Side-chain swaps in a nanobody modelled against a STAS/SEC14 domain-containing protein

The starting design was a nanobody (VHH) placed against a strand and neighbouring helices of a gammaproteobacterial STAS/SEC14 domain-containing protein. All structures and binding changes were computed, and none was confirmed by measurement.

Target: MKGQITITHEGDHIKVLADGEKSYQFAEALWSQVIDECQKNQCFNVLGIATTTVPIETYDALEMADLFERLEIDGQYRIAWVEMNPEAYRTIFFIESVLSNRGLPGRVFLEVEEARNWLLKASHS

Starting design: QVQLVESGGGLVQPGGSLRLSCAASGFISSIYYMGWYRQAPGKQRELVARFVGWFLGVYADSVKGRFTISGDNAKNTVYLQMNSLKPEDTAVYYCNAATRLSRRRNDKEQYWGQGTQVTVSS

The predicted pose of the binder on its target:
Amino acid sequence: MKGQITITHEGDHIKVLADGEKSYQFAEALWSQVIDECQKNQCFNVLGIATTTVPIETYDALEMADLFERLEIDGQYRIAWVEMNPEAYRTIFFIESVLSNRGLPGRVFLEVEEARNWLLKASHS
Amino acid sequence: QVQLVESGGGLVQPGGSLRLSCAASGFISSIYYMGWYRQAPGKQRELVARFVGWFLGVYADSVKGRFTISGDNAKNTVYLQMNSLKPEDTAVYYCNAATRLSRRRNDKEQYWGQGTQVTVSS
């Protein structure tokens, strides 16, 4: 199977469970669908949780930033992404740095509860 | 202009199976999303399953593990295999096809089938 996701609107955020290859095609389809759900529900907090263990190459970081720009994923969105596998975490963390350097959203976490707490903290009200 | 021809649906017992299909024709090269929504009486229409970019399966949490979406890009057709059906799956199932997001959100094009009834009852 190439990939699958489950998306749930949990009131104050969109939760995404992702299972599949970490490829550009997977990312393009995943983020296209997530953006669609955010617009439909008018909810721009995203909690993503990855279950795959396959790391992606560092050259994908620039492609991810280009993808976010093409999809117009900007500061309207607050995105927490959980990678519980340490190998995948290091690769995805590099992508976070590239996104940050371009002013694009996204933070990466190892633990779901840390990500949820960051995503939904009331200090930004 | 895109036309959707859907088939399947019907009456089944709890635990039974059905297979829906939906074929797209017309100006189909721009279609990026194809799948099903459903609507039960008195409820909002909800996503059931969607095939994105002929690559990614997207599922509502309530159907994951029971329903499988697949597609044949050469025929511009998607299939929904529905197993282990429950009474709460009773609804009208609508085929939906959509283009990619445009630079402007309000330029998104969507197409809908006429719907097919799925009834799960003893």
């Amino acid at each position: 199977m190439k990939g699958q996701i489950t998306i749930t609107h949990e009131g104050d955020h969109i939760k995404v469970l992702a299972d599949g290859e970490k490829s550009y095609q997977f990312a393009e389809a995943l983020w296209s669908q997530v953006i669609d759900e955010c617009q439909k529900n008018q909810c721009f907090n995203v909690l993503g949780i990855a279950t795959t263990t396959v790391p992606i190459e560092t050259y994908d970081a620039l492609e991810m930033a280009d993808l976010f720009e093409r999809l117009e994923i900007d500061g309207q969105y607050r995105i927490a992404w959980v990678e519980m596998n340490p190998e995948a975490y290091r690769t995805i963390f590099f992508i976070e740095s590239v996104l940050s350097n371009r002013g694009l959203p996204g933070r990466v976490f190892l633990e779901v509860e840390e990500a949820r707490n960051w995503l939904l903290k009331a200090s930004h009200s | 202009q895109v036309q959707l021809v859907e088939s399947g649906g019907g009456l089944v017992q709890p635990g039974g199976s059905l297979r829906l299909s939906c074929a797209a024709s017309g100006f189909i090269s721009s279609i990026y999303y194809m799948g099903w929504y459903r609507q039960a009486p008195g409820k909002q229409r909800e996503l059931v399953a969607r095939f994105v970019g002929w690559f990614l399966g997207v599922y509502a949490d309530s159907v994951k593990g029971r329903f499988t979406i697949s597609g044949d890009n050469a025929k511009n057709t998607v299939y929904l295999q529905m197993n282990s059906l429950k009474p709460e799956d009773t609804a009208v199932y609508y085929c939906n096809a959509a283009t990619r997001l445009s630079r402007r959100r309000n330029d998104k094009e969507q197409y809908w089938g006429q719907g097919t009834q799925v009834t799960v009852s003893s």

Numbering is sequential along each chain and follows no antibody scheme. The binder's CDR2 paired backbone to backbone with the target strand at Gly3 and Ile5, and laid hydrophobic side chains against that strand and helical Phe26, Ala29 and Leu30. Basic binder residues met target Glu28 and Asp36. Each round modified the parent sequence, meaning the best design so far.

Round 1. The swaps were Y32R and R105H. Tyr32 (CDR1) had grazed target Glu28, Ala29 and Ser32, while Arg105 (CDR3) had hydrogen-bonded to and rested on target Gln39. The pair was predicted to destabilize the complex greatly. No reliable pose emerged, and the old contacts did little to explain so large a loss.

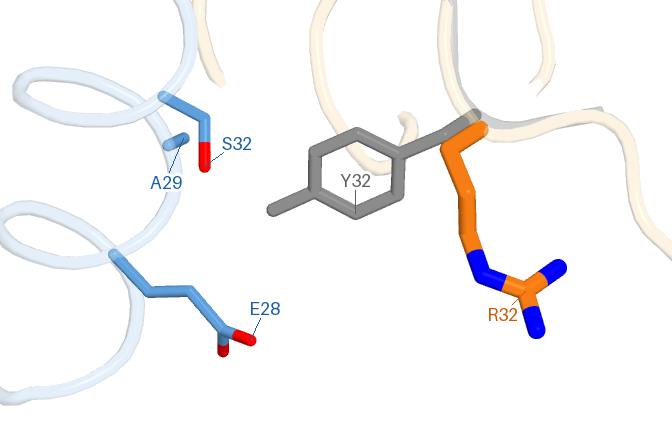
Y32R, overlaid on the parent pose, with target Glu28, Ala29 and Ser32 (old side chain gray, new orange, target residues blue). Only one of the repeated predictions is pictured each time, with dashes for its possible hydrogen bonds; the discussion ignores those that don't recur across predictions.

Round 2. Y32F was combined with R100D. Tyr32 had brushed the target helix, and Arg100 (CDR3) had formed a salt bridge with target Glu28 while lying near the like-charged Arg70. Predicted binding got worse. The pose was uncertain, but aspartate would plausibly be repelled by Glu28.

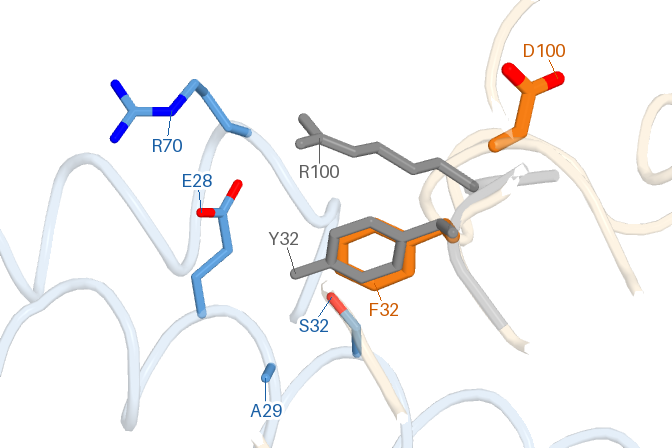
Y32F and R100D with target Glu28, Ala29, Ser32 and Arg70.

Round 3. L56V and R100F replaced CDR2's Leu56, which had nestled among target Gly3, Gln4, Ile5, Phe26, Ala29 and Leu30, and the arginine paired with Glu28. This variant was probably a weaker binder than the parent. It could not be placed reliably. Valine may have underfilled the leucine's niche, and phenylalanine could form no salt bridge.

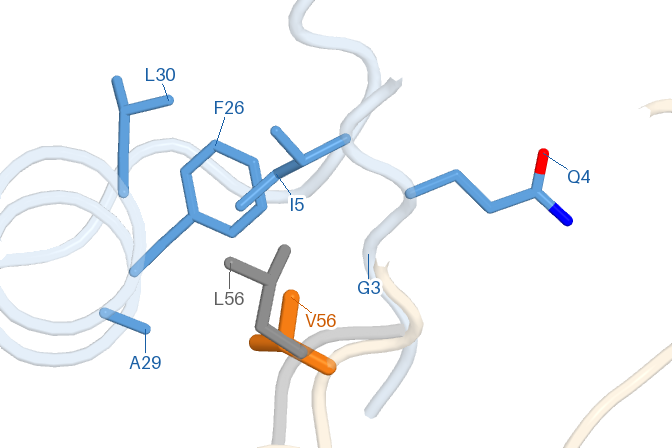
L56V with target Gly3, Gln4, Ile5, Phe26, Ala29 and Leu30.

Round 4. Y33L accompanied Y59W. Tyr33 (CDR1) had hydrogen-bonded to the backbone of target Ser32, and Tyr59 (CDR2) had lain against target Gln4 and paired with the Ile5 backbone. In the prediction, these swaps hurt binding badly. No dependable pose was found. Leucine lacks the hydroxyl, and tryptophan may have crowded the strand pairing.

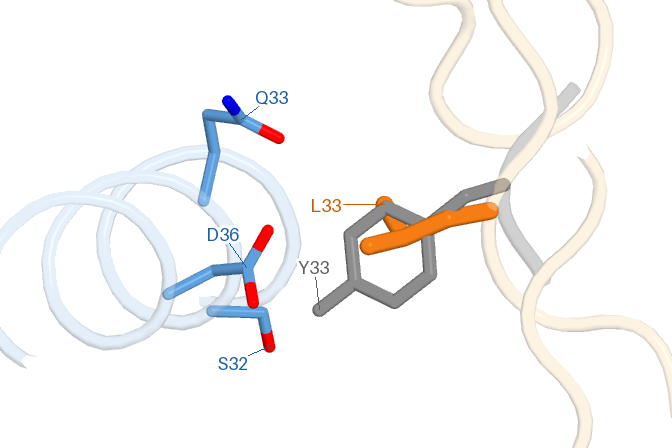
Y33L, overlaid on the parent pose, with target Ser32, Gln33 and Asp36.

Round 5. Y33S and L56Y altered the tyrosine bonded to target Ser32 and the leucine between the target's strand and helix. The modelled complex was strongly destabilized. Its geometry was unresolved, but serine was probably too short to reach as tyrosine had, and an aromatic ring may have overfilled the leucine's site.

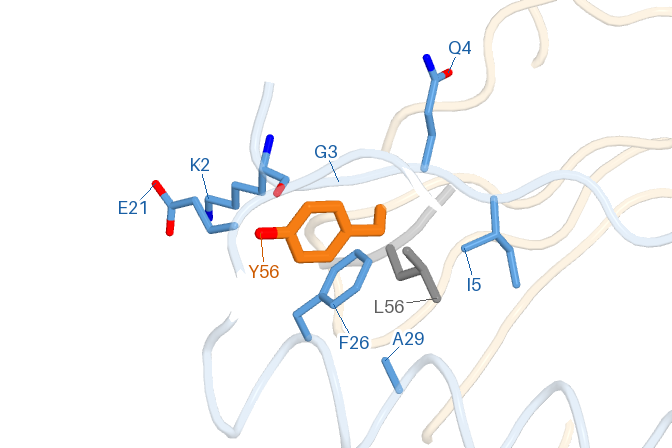
L56Y, overlaid on the parent pose, with target residues including Ile5, Phe26 and Ala29.

Round 6. L56Q and Y59R changed the leucine beside target Ile5 and Phe26 and the tyrosine on target Gln4. Computed binding got much worse. No trustworthy pose resulted. A polar amide would likely suit the largely nonpolar niche poorly, although the arginine may have contributed.

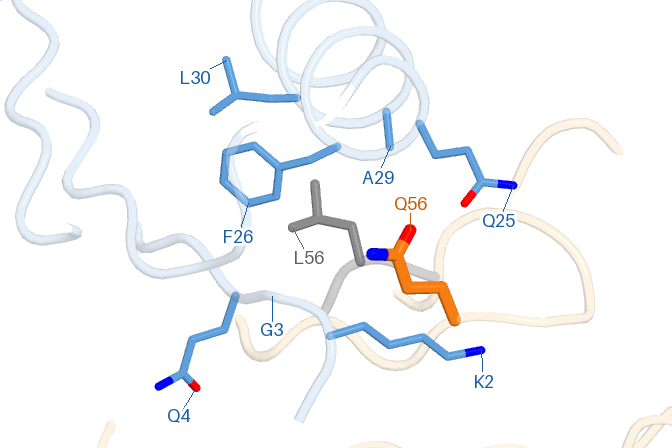
L56Q, overlaid on the parent pose, with target residues including Phe26, Ala29 and Leu30.

Round 7. R50H was paired with R105H. Arg50 (CDR2) had hydrogen-bonded to target Gln33 and formed a salt bridge with Asp36, while Arg105 had engaged target Gln39. The variant was expected to be a far weaker binder. Its placement was uncertain. Histidine, shorter and mostly neutral, probably could not sustain the link to Asp36.

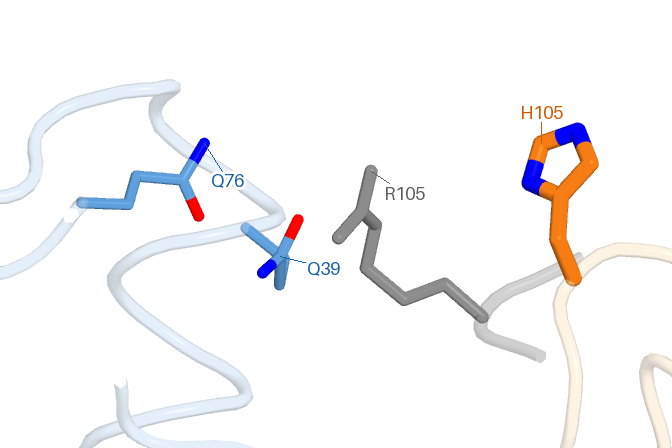
R105H, overlaid on the parent pose, with target Gln39 and Gln76.

Round 8. The swaps were G57E and R105V. Gly57 (CDR2) had paired with the backbone of target Gly3 and Ile5, and Arg105 had bonded to target Gln39. Together they helped predicted binding, and both entered the parent sequence. Glu57 kept the pairing and leaned on target Gln4, while Val105 met target Leu71. The binder's Tyr59 left Gln4 but gained a backbone bond to target Ile7, Arg104 formed a salt bridge with target Glu72, and Tyr33 lost its bond to Ser32. Longer strand pairing and the nonpolar contact may have outweighed the losses.

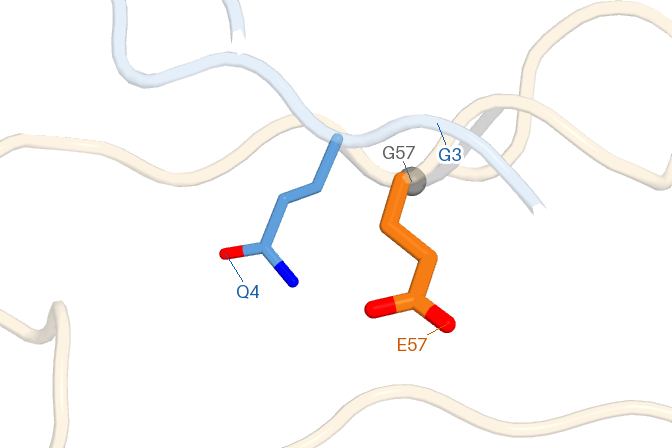
G57E with target Gly3 and Gln4.

Round 9. Y32L and L56T replaced the tyrosine skimming target Glu28, Ala29 and Ser32 and the leucine against target Ile5 and Phe26. The complex was predicted to be far less stable. No pose was convincing. Threonine, smaller and more polar, presumably fitted the leucine's niche poorly.

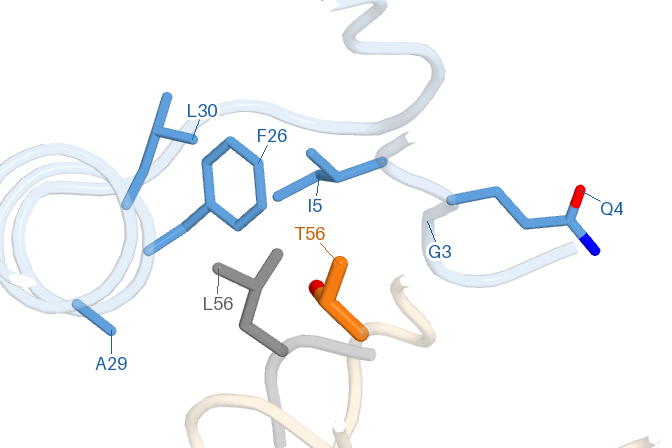
L56T with target Gly3, Gln4, Ile5, Phe26, Ala29 and Leu30.

Round 10. F55E was combined with R100N. Phe55 (CDR2) had rested on target Lys2, Gln25 and Phe26, and Arg100 had paired with target Glu28. Modelled binding got far worse. The pose was unreliable, but giving up both an aromatic surface and a complementary charge was a plausible cause.

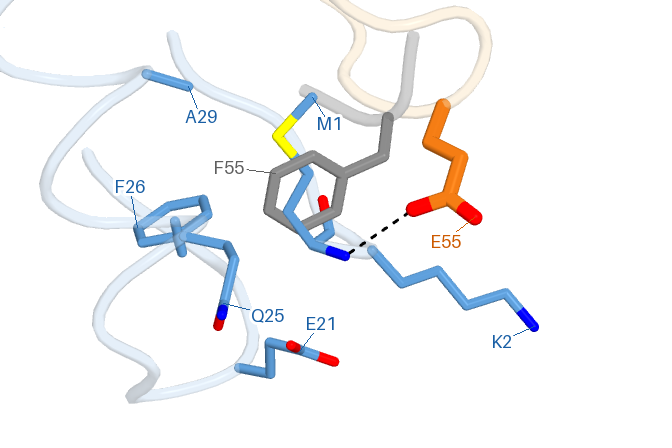
F55E with target Met1, Lys2, Glu21, Gln25, Phe26 and Ala29.

Round 11. F55W accompanied Q110E. Phe55 had covered target Lys2, Gln25 and Phe26, whereas Gln110 (CDR3) had made no lasting contact. The variant was predicted to be a much stronger binder and became the parent sequence. Trp55 additionally reached target Met1 and Ala29, and Glu110 formed a salt bridge with target Lys40. The binder's Tyr33 gained hydrogen bonds to target Asp36 and Lys40, as did its Tyr37 to target Glu37, while Val52, Leu56 and Glu57 lost some packing. The broader ring and the new charge pair could each have contributed.

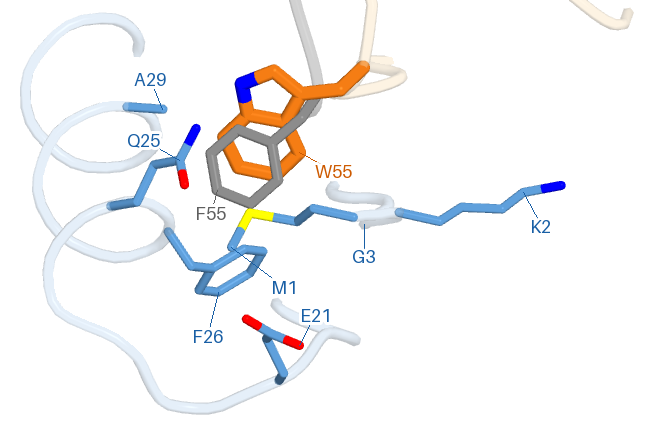
F55W with target residues including Met1, Lys2, Gln25, Phe26 and Ala29.

Round 12. Y32N was paired with R100G. Tyr32 had lightly touched target Ala29, Ser32 and Gln33, and Arg100 had bonded to target Glu28 and Ser32. The swaps hurt computed binding severely. Asn32 only grazed Gln33, Gly100 made no persistent contact, and Val105 left target Ser32. Loss of the Glu28 salt bridge, perhaps with a looser CDR3, was a likely factor.

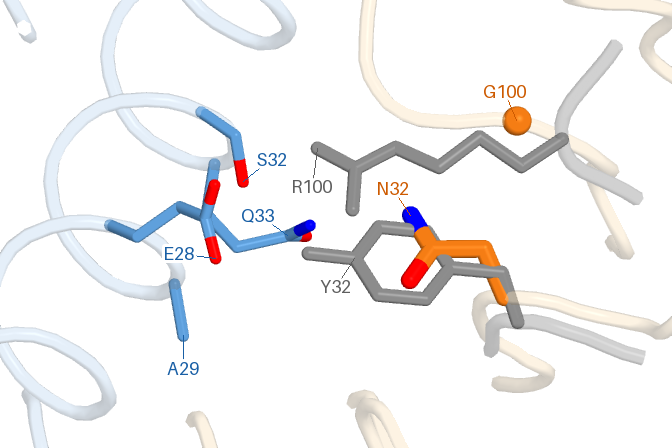
Y32N and R100G with target Glu28, Ala29, Ser32 and Gln33.

Round 13. The swaps were V58T and K108P. Val58 (CDR2) had sat against target Ile5 and Ile7, and Lys108 (CDR3) had formed a salt bridge with target Asp36, near the like-charged Lys40. The predicted complex was markedly destabilized. No reliable pose emerged. Threonine may have brought a hydroxyl into a hydrophobic contact, while proline removed the charge and could have distorted the loop.

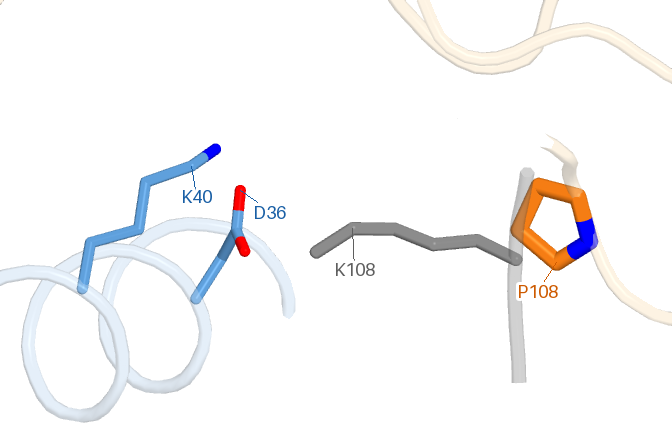
K108P, overlaid on the parent pose, with target Asp36 and Lys40.

Round 14. Y32R was combined with R103S. Tyr32 had skimmed the target helix, and Arg103 (CDR3) had lain against target Arg70 despite their like charges. Predicted binding got much worse. The pose was uncertain, and the contacts offered no clear explanation, since removing that repulsion might have been expected to help.

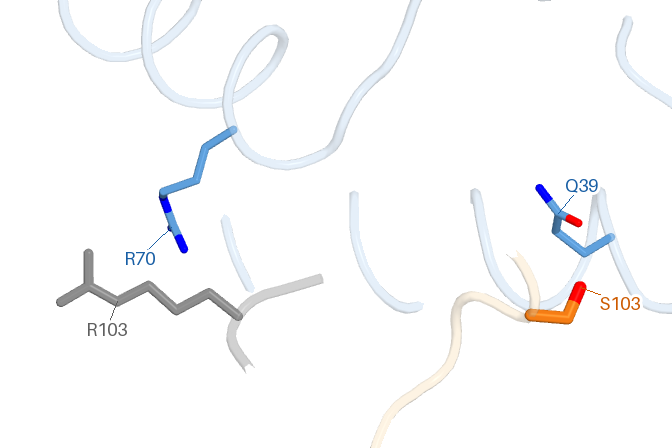
R103S, overlaid on the parent pose, with target Gln39 and Arg70.

Round 15. Y33E accompanied V105T. Tyr33 had hydrogen-bonded to target Asp36 and Lys40, and Val105 had by then lain against target Ser32, Ile35 and Asp36. The variant was probably a far weaker binder than the parent. Glu33 bonded to target Gln33 but sat near the like-charged Asp36, and Thr105 merely brushed target Arg70. The binder's Arg103 and Asn106 gained hydrogen bonds, while Arg104 lost its salt bridge to target Glu72. Repulsion and poorer packing may have outweighed the gains.

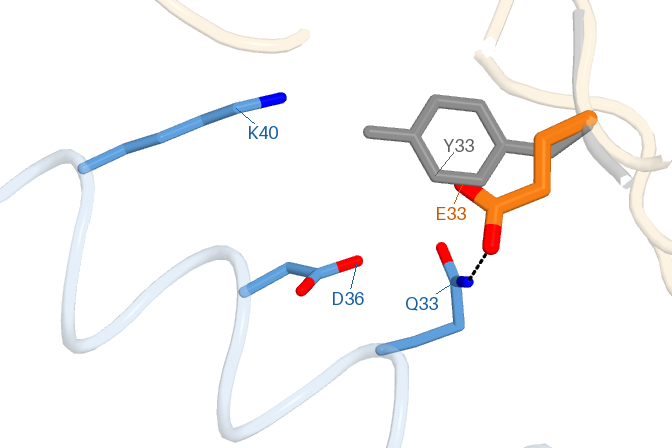
Y33E with target Gln33, Asp36 and Lys40.

Round 16. The swaps were I28T and R104L. Ile28 (CDR1) had made no stable contact, and Arg104 (CDR3) had formed a salt bridge with target Glu72. The pair helped predicted binding and was retained. Thr28 stayed clear of the target, and Leu104 rested on Glu72. The binder's Tyr33 traded its hydrogen bonds for packing on target Ser32, Leu47 met target Ile7, and Val52 regained target Ala29, while Arg50 lost a salt bridge to target Glu37. Closer packing may have compensated for the lost polar contacts.

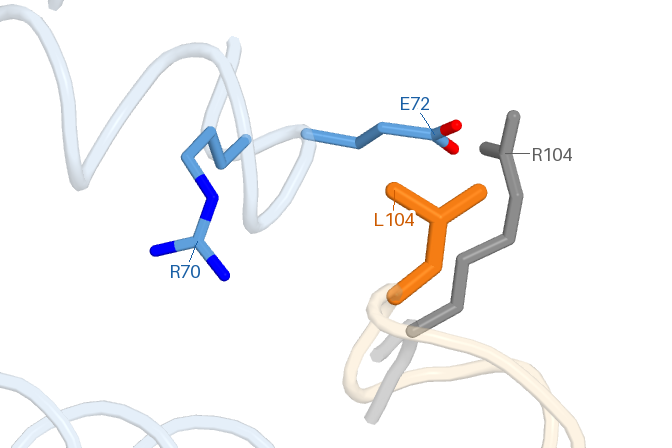
R104L with target Arg70 and Glu72.

The round 16 variant was the best overall. It carried I28T, F55W, G57E, R104L, R105V and Q110E, had a confidently modelled interface, and was predicted to bind far better than the starting design.

Final design: QVQLVESGGGLVQPGGSLRLSCAASGFTSSIYYMGWYRQAPGKQRELVARFVGWWLEVYADSVKGRFTISGDNAKNTVYLQMNSLKPEDTAVYYCNAATRLSRLVNDKEEYWGQGTQVTVSS

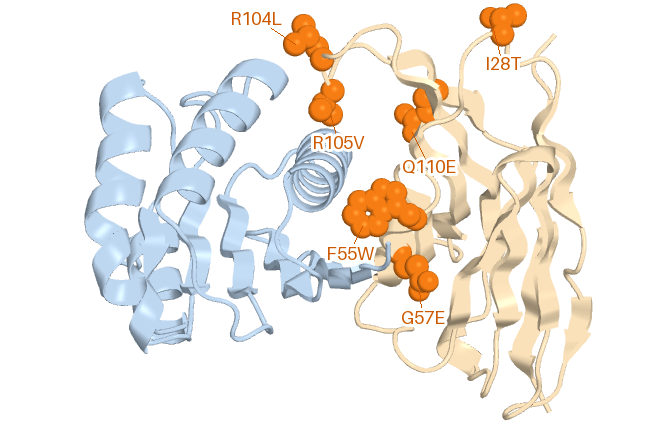
The final complex, with the target pale blue, the binder pale orange and side chains differing from the start as orange spheres.

Because swaps always came in pairs, preferences at single positions remained inferences. The predictions favored a CDR2 whose residues 57, 59 and adjoining framework residue 61 paired with the target backbone at Gly3, Ile5 and Ile7. Around that pairing they favored a large aromatic at binder position 55 over target Phe26, leucine at 56 between strand and helix, and valine at 58 against target Ile5 and Ile7. The target's charged helical face was best met by Arg100 opposite Glu28, Arg50 and Lys108 opposite Asp36, and Glu110 opposite Lys40. Aliphatic side chains at binder positions 104 and 105 suited the region around target Leu71 and Glu72.

The predictions disfavored variants with smaller, polar or aromatic replacements for Leu56, an acid at binder position 33 or 55, or loss of the basic residues facing target Glu28 and Asp36. They also favored keeping the binder's Tyr32, Tyr33 and Tyr59: every variant that replaced one fared worse, even though Tyr32 made only glancing contact.